The starting design is a 118-residue nanobody modelled against an acylphosphatase from Bacteria division CPR2. All structures and binding effects described here come from computational prediction, not measurement.

Target sequence: MVKRLHLLVKGDVRGVFYRHHASKKARDLKLTGRIRNEANGDVSISVEGESDALKDFVDWAWEGSPMAEVADVDTTESEAISEFEDFQII

Starting design: QVQLQESGGGLVQAGGSLRLSCAASGSVFRINLMGWYRQAPGKEREFVAAINLSDKTGYADSVKGRFTISRDNAKNTVYLQMNSLKPEDTAVYYCAVDPTLSIDSVYWGQGTQVTVSS

This is the structural model for those sequences.
Amino acid sequence: MVKRLHLLVKGDVRGVFYRHHASKKARDLKLTGRIRNEANGDVSISVEGESDALKDFVDWAWEGSPMAEVADVDTTESEAISEFEDFQII
Amino acid sequence: QVQLQESGGGLVQAGGSLRLSCAASGSVFRINLMGWYRQAPGKEREFVAAINLSDKTGYADSVKGRFTISRDNAKNTVYLQMNSLKPEDTAVYYCAVDPTLSIDSVYWGQGTQVTVSS
């Protein structure tokens, strides 16, 4: 079942290659979406794909990149709208 | 634009050491995030180590205790001291930088070959 998630990742998650590792993980899971650094230090992600792959992606988001210290991952689910053709860092 | 110059690769016997260097040049005064990735034949590129402007470091589990990353901010240069090398460390090592942590993506060097013989 294809779903859409929005993740807001909080913690020490900038300056740690977080977006790069997230992009790699999403592509490995055949997920589409986009990821950005927020001005307040958070990282936001919009991601669409199979529900099992999204679950694995959320599990990864709590781990983060090797240097990341993830404090929280706020996840919101919505209907997939096929917004994305790939996974982009913005 | 950031240009990256890697050096220090080569052939070494198992148990030996190498030191990699990567100098970043261009119009950027200070690079925020610098690091190393590696790619062995038939495998995907993998994280090795990184260091940011706050001197926070991170290492892949496979290299912890053997590799040490450091930087010289005046030269925008990152170093990777690789000790107790193993044949499984054989790979092309790529310098990677994220200069400003903005919309720009990671810049990559051309790579330097490290070969560890048994």

Residues are numbered sequentially along each chain, not by an antibody scheme. The binder gathers L33, Y37, A50, A96 and V106 around F17, in a target loop. Its framework meets the target helix bearing H20, H21 and K24. In CDR2, binder K56 pairs with target D12 and E69, while in CDR3, binder D98 pairs with target R19.

Each step makes one or more swaps in the baseline, the best design so far.

## Step 1: position 52

Problem: Is binding predicted to get better or worse with N52K in CDR2?

Solution: Better, most likely. N52 hydrogen-bonds to the target's G15 backbone. K52 instead forms salt bridges with target D12 and E69, lies against M67 and bonds to its backbone. A long, positive side chain seems to suit this acidic patch. Binder D98 also gains hydrogen bonds to the target backbone at V16 and F17, although binder K56 gives up D12, and L33 and A50 lose contact with G15 and F17, respectively. This variant becomes the baseline.

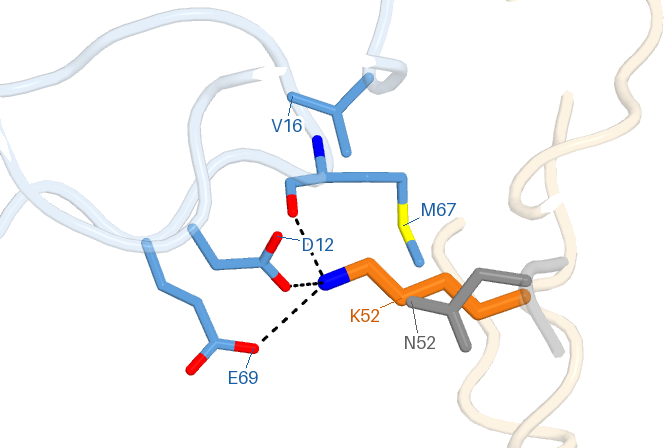
N52K near target D12, M67 and E69, with the old binder laid onto the new pose, the old side chain gray, the new one orange and target residues blue. Each close-up shows one of several predicted models, with close polar atoms joined by dashes; the discussion ignores those that don't recur across predictions.

## Step 2: position 98

Problem: Is D98E in CDR3 expected to let the binder engage the target more strongly?

Solution: No, less strongly. Glutamate keeps aspartate's salt bridge to target R19 and its bonds to the V16 and F17 backbone. However, binder T100 loses its backbone bond to target N37 and binder S105 leaves R19, while binder I103 gains a backbone bond to R19. The extra methylene may displace the surrounding loop. D98 stays.

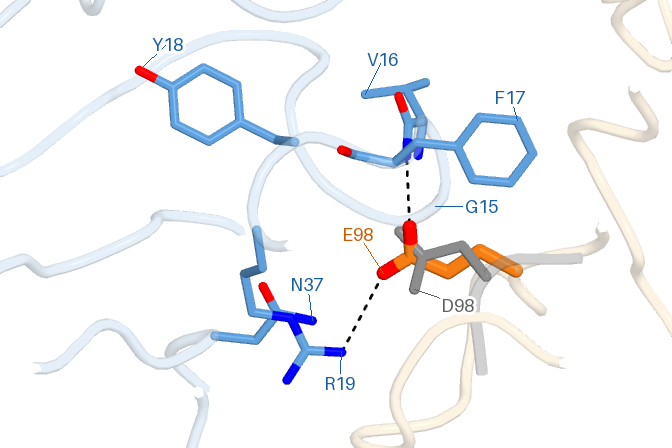
D98E with target G15 through R19 and N37.

## Step 3: position 58

Problem: Is G58D in CDR2 likely to strengthen binding?

Solution: No, it probably weakens it. G58 only grazes target M67, whereas aspartate presses against P66 and M67, and binder K56 also gains contact with M67. Crowding, or a charge against nonpolar residues, may outweigh the added contact. G58 stays.

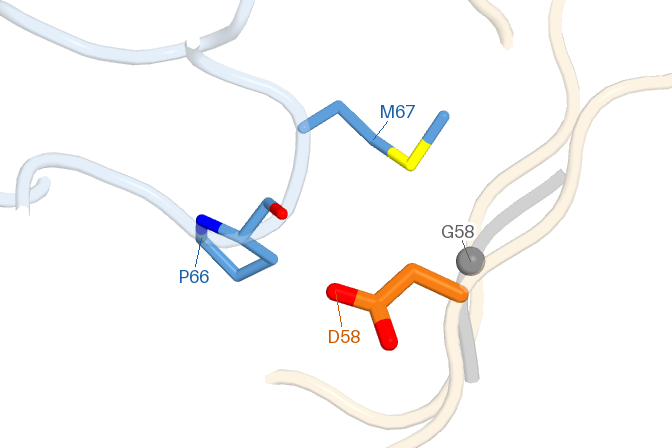
G58D beside target P66 and M67.

## Step 4: position 35

Problem: Would G35L in CDR1 disrupt binding in the model?

Solution: Yes, severely. G35 has no consistent target contact, yet with leucine the binder cannot be placed reliably. Contacts cannot explain this, though there may simply be no room for a side chain. The swap is dropped.

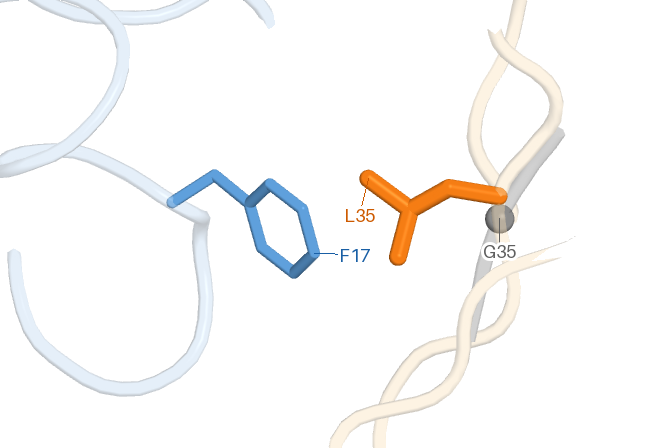
G35L with target F17.

## Step 5: position 97

Problem: Is predicted binding impaired by V97I in CDR3?

Solution: No, it is preserved. Both side chains only brush target F17, so the added carbon apparently contributes little. The baseline keeps V97.

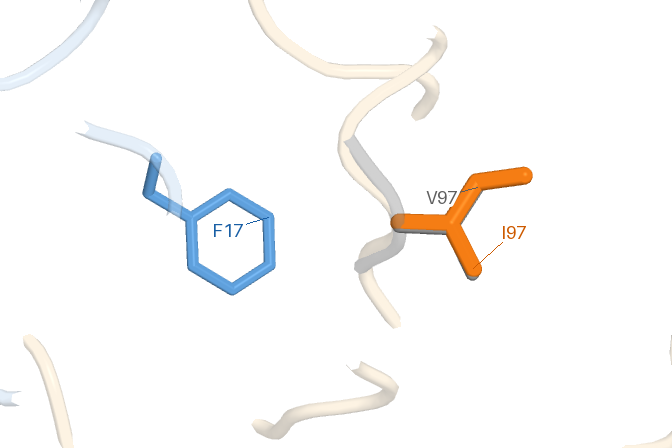
V97I near target F17.

## Step 6: position 58

Problem: The G58V variant and the baseline are predicted to bind about equally. True or false?

Solution: False; the variant is predicted to bind worse. Valine reaches target P66 and M67, but binder K52 loses its bonds to E69 and the M67 backbone. Since both a charged and a nonpolar replacement fare worse than glycine, limited space is a likelier explanation than charge alone. G58 stays.

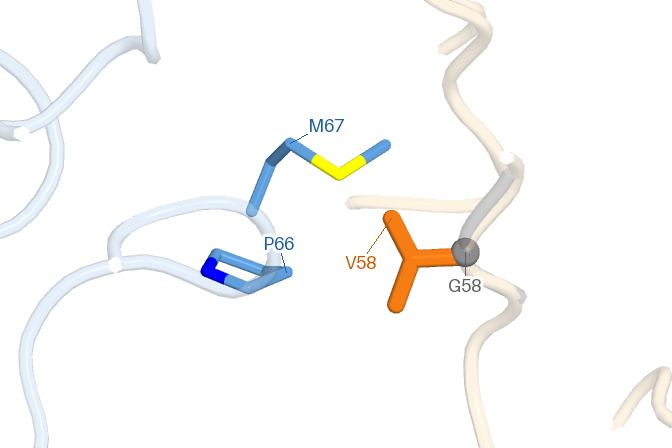
G58V next to target P66 and M67.

## Step 7: positions 50 and 101

Problem: Does modelled binding get better or worse with A50R/L101Y, in CDR2 and CDR3?

Solution: Much worse, most likely. In the baseline, A50 skims target M67 and L101 skims R14. The variant has no dependable binding arrangement. Either larger side chain could be responsible, and both are discarded.

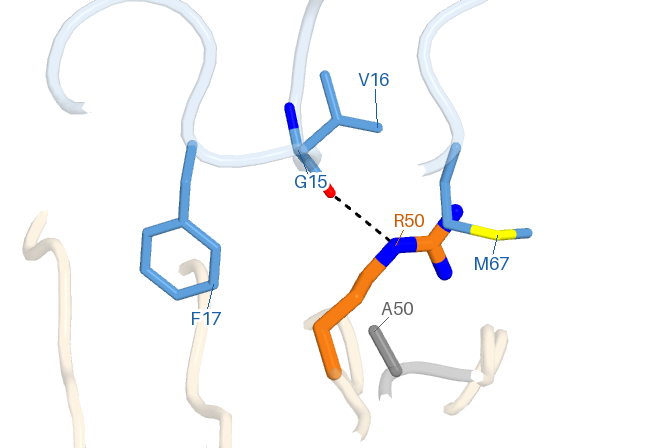
A50R with target G15, V16, F17 and M67.

## Step 8: positions 33 and 101

Problem: Will L33I/L101D, in CDR1 and CDR3, give stronger predicted engagement?

Solution: Yes, stronger. I33 meets the same nonpolar target residues as leucine: V16, F17 and M67. D101 gives up leucine's faint touch on target R14 and makes no lasting contact. A snugger fit at 33 or a more water-friendly residue at 101 could help, but the contacts do not settle it. Both swaps enter the baseline.

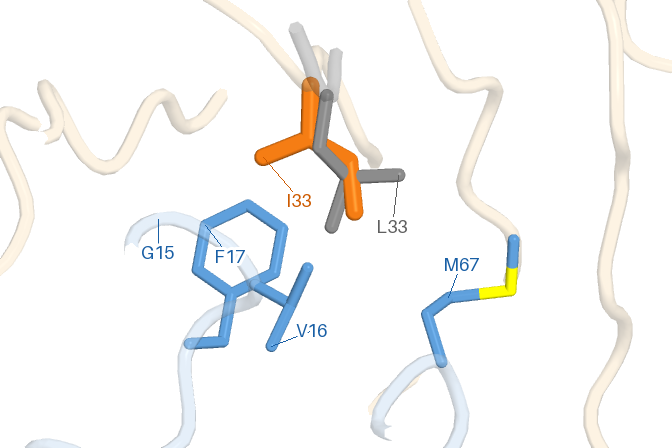
L33I beside target G15, V16, F17 and M67.

## Step 9: position 102

Problem: Is S102L in CDR3 likely to strengthen binding?

Solution: No, it probably weakens it. S102 bonds through its backbone to target R19, whereas leucine rests against target N37, E38 and A39. Binder T100 switches its backbone bond from N37 to R14, D101 takes up N37, and S105 loses target I89. Leucine seems to draw the loop into a less favorable arrangement. S102 stays.

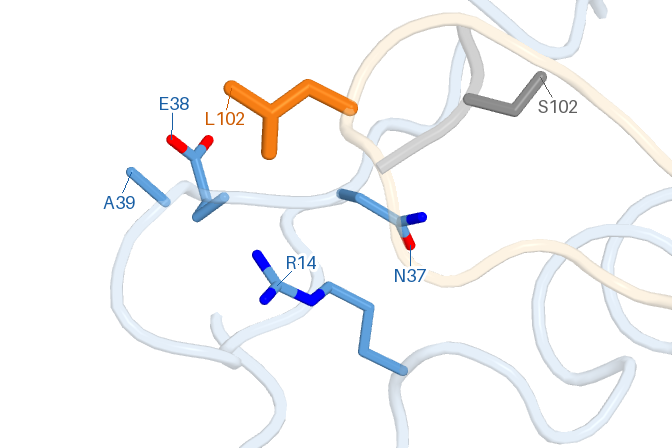
S102L with target R14, N37, E38 and A39, the old binder laid onto the new pose.

## Step 10: positions 98 and 105

Problem: Would D98E/S105W, both in CDR3, be expected to disrupt binding?

Solution: Yes, greatly. E98 keeps aspartate's contacts, and W105 extends serine's contact with target I89 to R19 and I90. Binder I33 and T100 gain contacts with target G15 and R14, but the backbone bonds from T100 to N37 and from S102 to R19 disappear. D98E was already unfavorable on an earlier baseline, and tryptophan's bulk may add strain. Neither is kept.

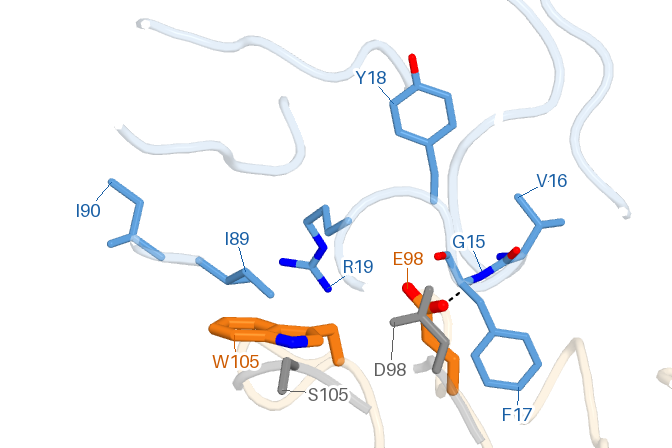
D98E/S105W with target G15 through R19, I89 and I90.

## Step 11: positions 57, 104 and 105

Problem: Is modelled binding impaired by T57S/D104E/S105A, spanning CDR2 and CDR3?

Solution: Not at all; it is enhanced. Position 57 still only grazes target M67, and 104 keeps its backbone bond to target R19. A105 nestles against target R19, H20 and I89, where serine met only I89. A small nonpolar group plausibly suits that niche, but no swap is tested alone. All three join the baseline.

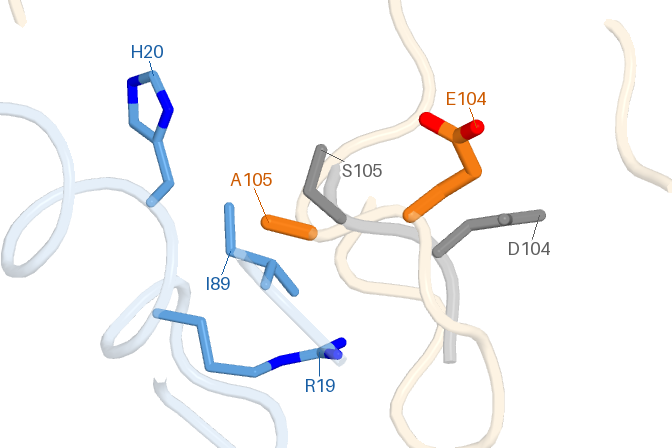
D104E and S105A with target R19, H20 and I89.

## Step 12: position 100

Problem: T100E, in CDR3, leaves predicted binding about equal to the baseline's. True or false?

Solution: True, about equal. Glutamate retains threonine's contacts with target R14 and G15 and its backbone bond to N37, and adds a salt bridge to R14. The cost of drawing charges out of water may cancel that gain. T100 stays.

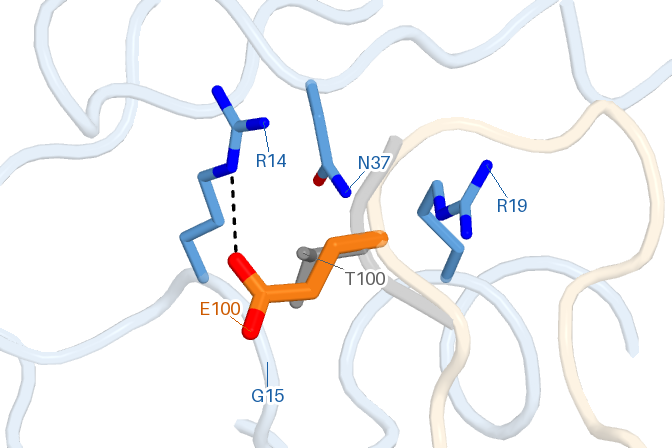
T100E among target R14, G15, R19 and N37.

## Step 13: positions 33 and 104

Problem: Is binding predicted to get better or worse with I33W/E104D, in CDR1 and CDR3?

Solution: Worse, most likely. W33 keeps target V16 and M67 but trades F17 for G15. Binder K52 loses its hold on M67, and binder Y37 no longer lies against target H21. Position 104 retains its backbone bond to target R19, so tryptophan's size is the likelier, though unproven, cause. Both swaps are dropped.

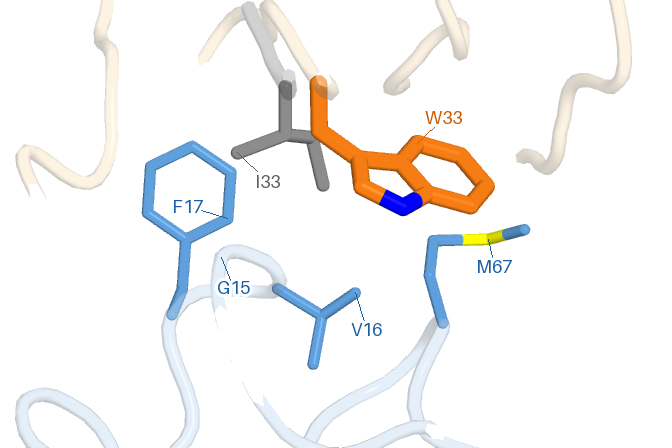
I33W with target G15, V16, F17 and M67.

## Step 14: positions 96, 98 and 103

Problem: Is A96M/D98Y/I103W in CDR3 expected to let the binder engage more strongly?

Solution: No, far less strongly. In the baseline, A96 touches target F17, D98 grips the V16 and F17 backbone and R19, and I103 rests on I90. The variant yields no trustworthy complex. Losing aspartate's charge is a plausible cause, but all three side chains also grow. The baseline stands.

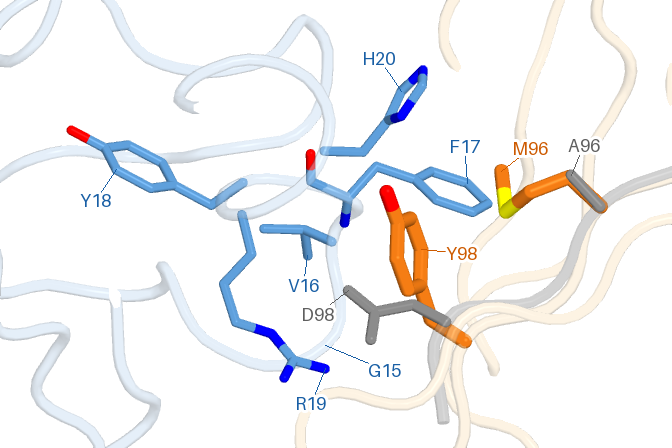
A96M and D98Y with target G15 through H20, the variant laid onto the earlier design's pose.

## Step 15: positions 50, 98 and 100

Problem: Is A50I/D98Y/T100H, across CDR2 and CDR3, likely to strengthen binding?

Solution: No, it probably weakens it greatly. The baseline's A50 contacts target M67, and T100 meets R14, G15 and N37, but the variant's placement is too uncertain to compare. D98Y again falls under suspicion, as does enlarging A50, though neither is isolated. None is kept.

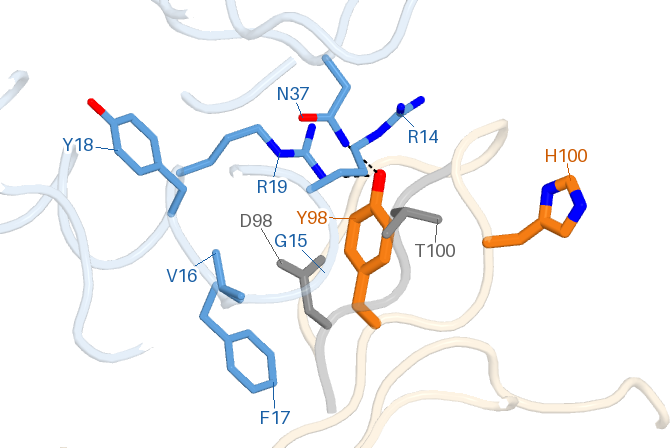
D98Y and T100H with target R14 through R19 and N37.

## Step 16: positions 57 and 103

Problem: Would S57F/I103F, in CDR2 and CDR3, disrupt predicted binding?

Solution: No, it looks undisturbed. F57, like serine, hardly reaches target M67, and F103 leans on target I90 as isoleucine does. Both sites appear to have room for a ring without profiting from it. The baseline is unchanged.

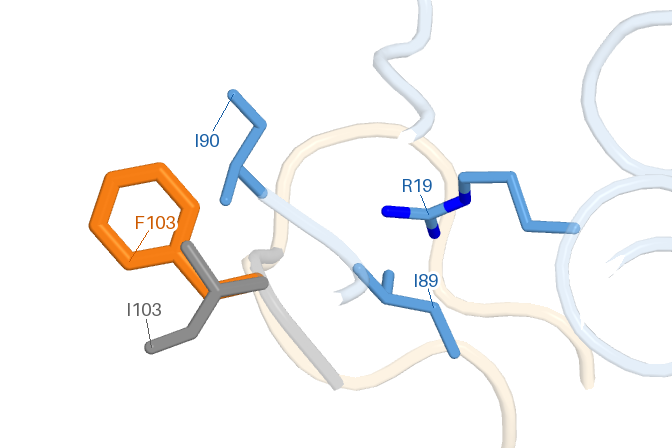
I103F near target R19, I89 and I90.

## Step 17: positions 58 and 105

Problem: Is predicted binding impaired by G58L/A105P, in CDR2 and CDR3?

Solution: Yes, badly. P105 keeps alanine's contacts with target R19, H20 and I89. L58 pushes against target P66 and M67, and binder K52 loses its bond to the M67 backbone, as with G58V. Crowding at 58 fits the earlier steps, and proline may also constrain CDR3. Both are discarded.

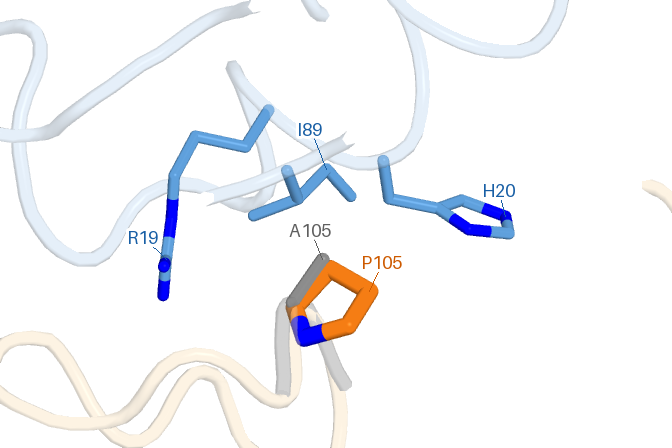
A105P beside target R19, H20 and I89.

## Step 18: position 105

Problem: The A105K variant and the baseline are expected to bind about equally. True or false?

Solution: False; the variant is expected to bind worse. Lysine keeps target I89 but loses R19 and H20. It is probably too long for the niche, and its positive charge is a poor match for R19. A105 stays.

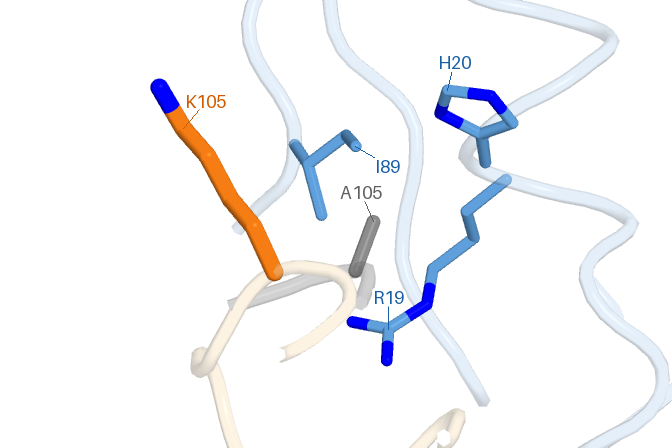
A105K with target R19, H20 and I89.

## The resulting design

The best design emerges from step 11 and carries L33I/N52K/T57S/L101D/D104E/S105A. It is predicted to bind far better than the start, with a confidently modelled interface.

Final sequence: QVQLQESGGGLVQAGGSLRLSCAASGSVFRINIMGWYRQAPGKEREFVAAIKLSDKSGYADSVKGRFTISRDNAKNTVYLQMNSLKPEDTAVYYCAVDPTDSIEAVYWGQGTQVTVSS

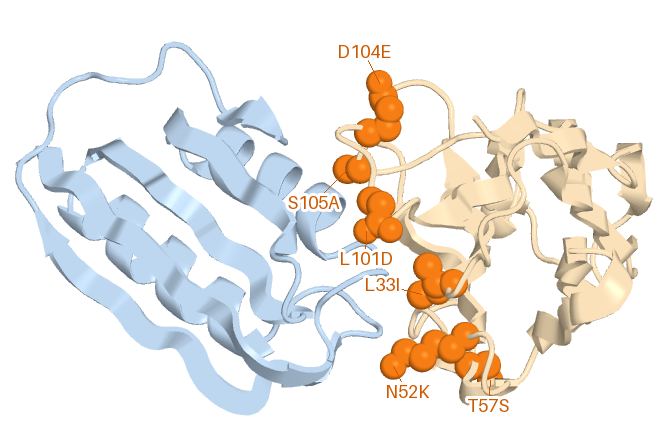
The whole final complex, with the target pale blue, the binder pale orange and side chains that differ from the start as orange spheres.

## What the target wants

The predictions favor a close, nonpolar fit around target F17, supplied by binder I33, Y37, A96 and V106, with charged anchors on either side. Binder K52 serves the acidic D12 and E69 patch, supported by K56. A short acid at binder 98 holds target R19 and the V16 and F17 backbone. Along the target helix, binder Y37 bonds to H21, W108 covers H20 and E44 pairs with K24, though these framework residues are never varied.

The models also favor glycine at binder 35 and 58, a small residue at 105, and a CDR3 shape that preserves backbone bonds to target R19 and N37. Binder 57, 97, 100 and 103 tolerate some change. The predictions argue against lengthening D98 or putting leucine at 102 and, on evidence from combined swaps, against bulk at 33, 50 or 96. Added contact is of little use here when it unsettles the existing hydrogen bonds.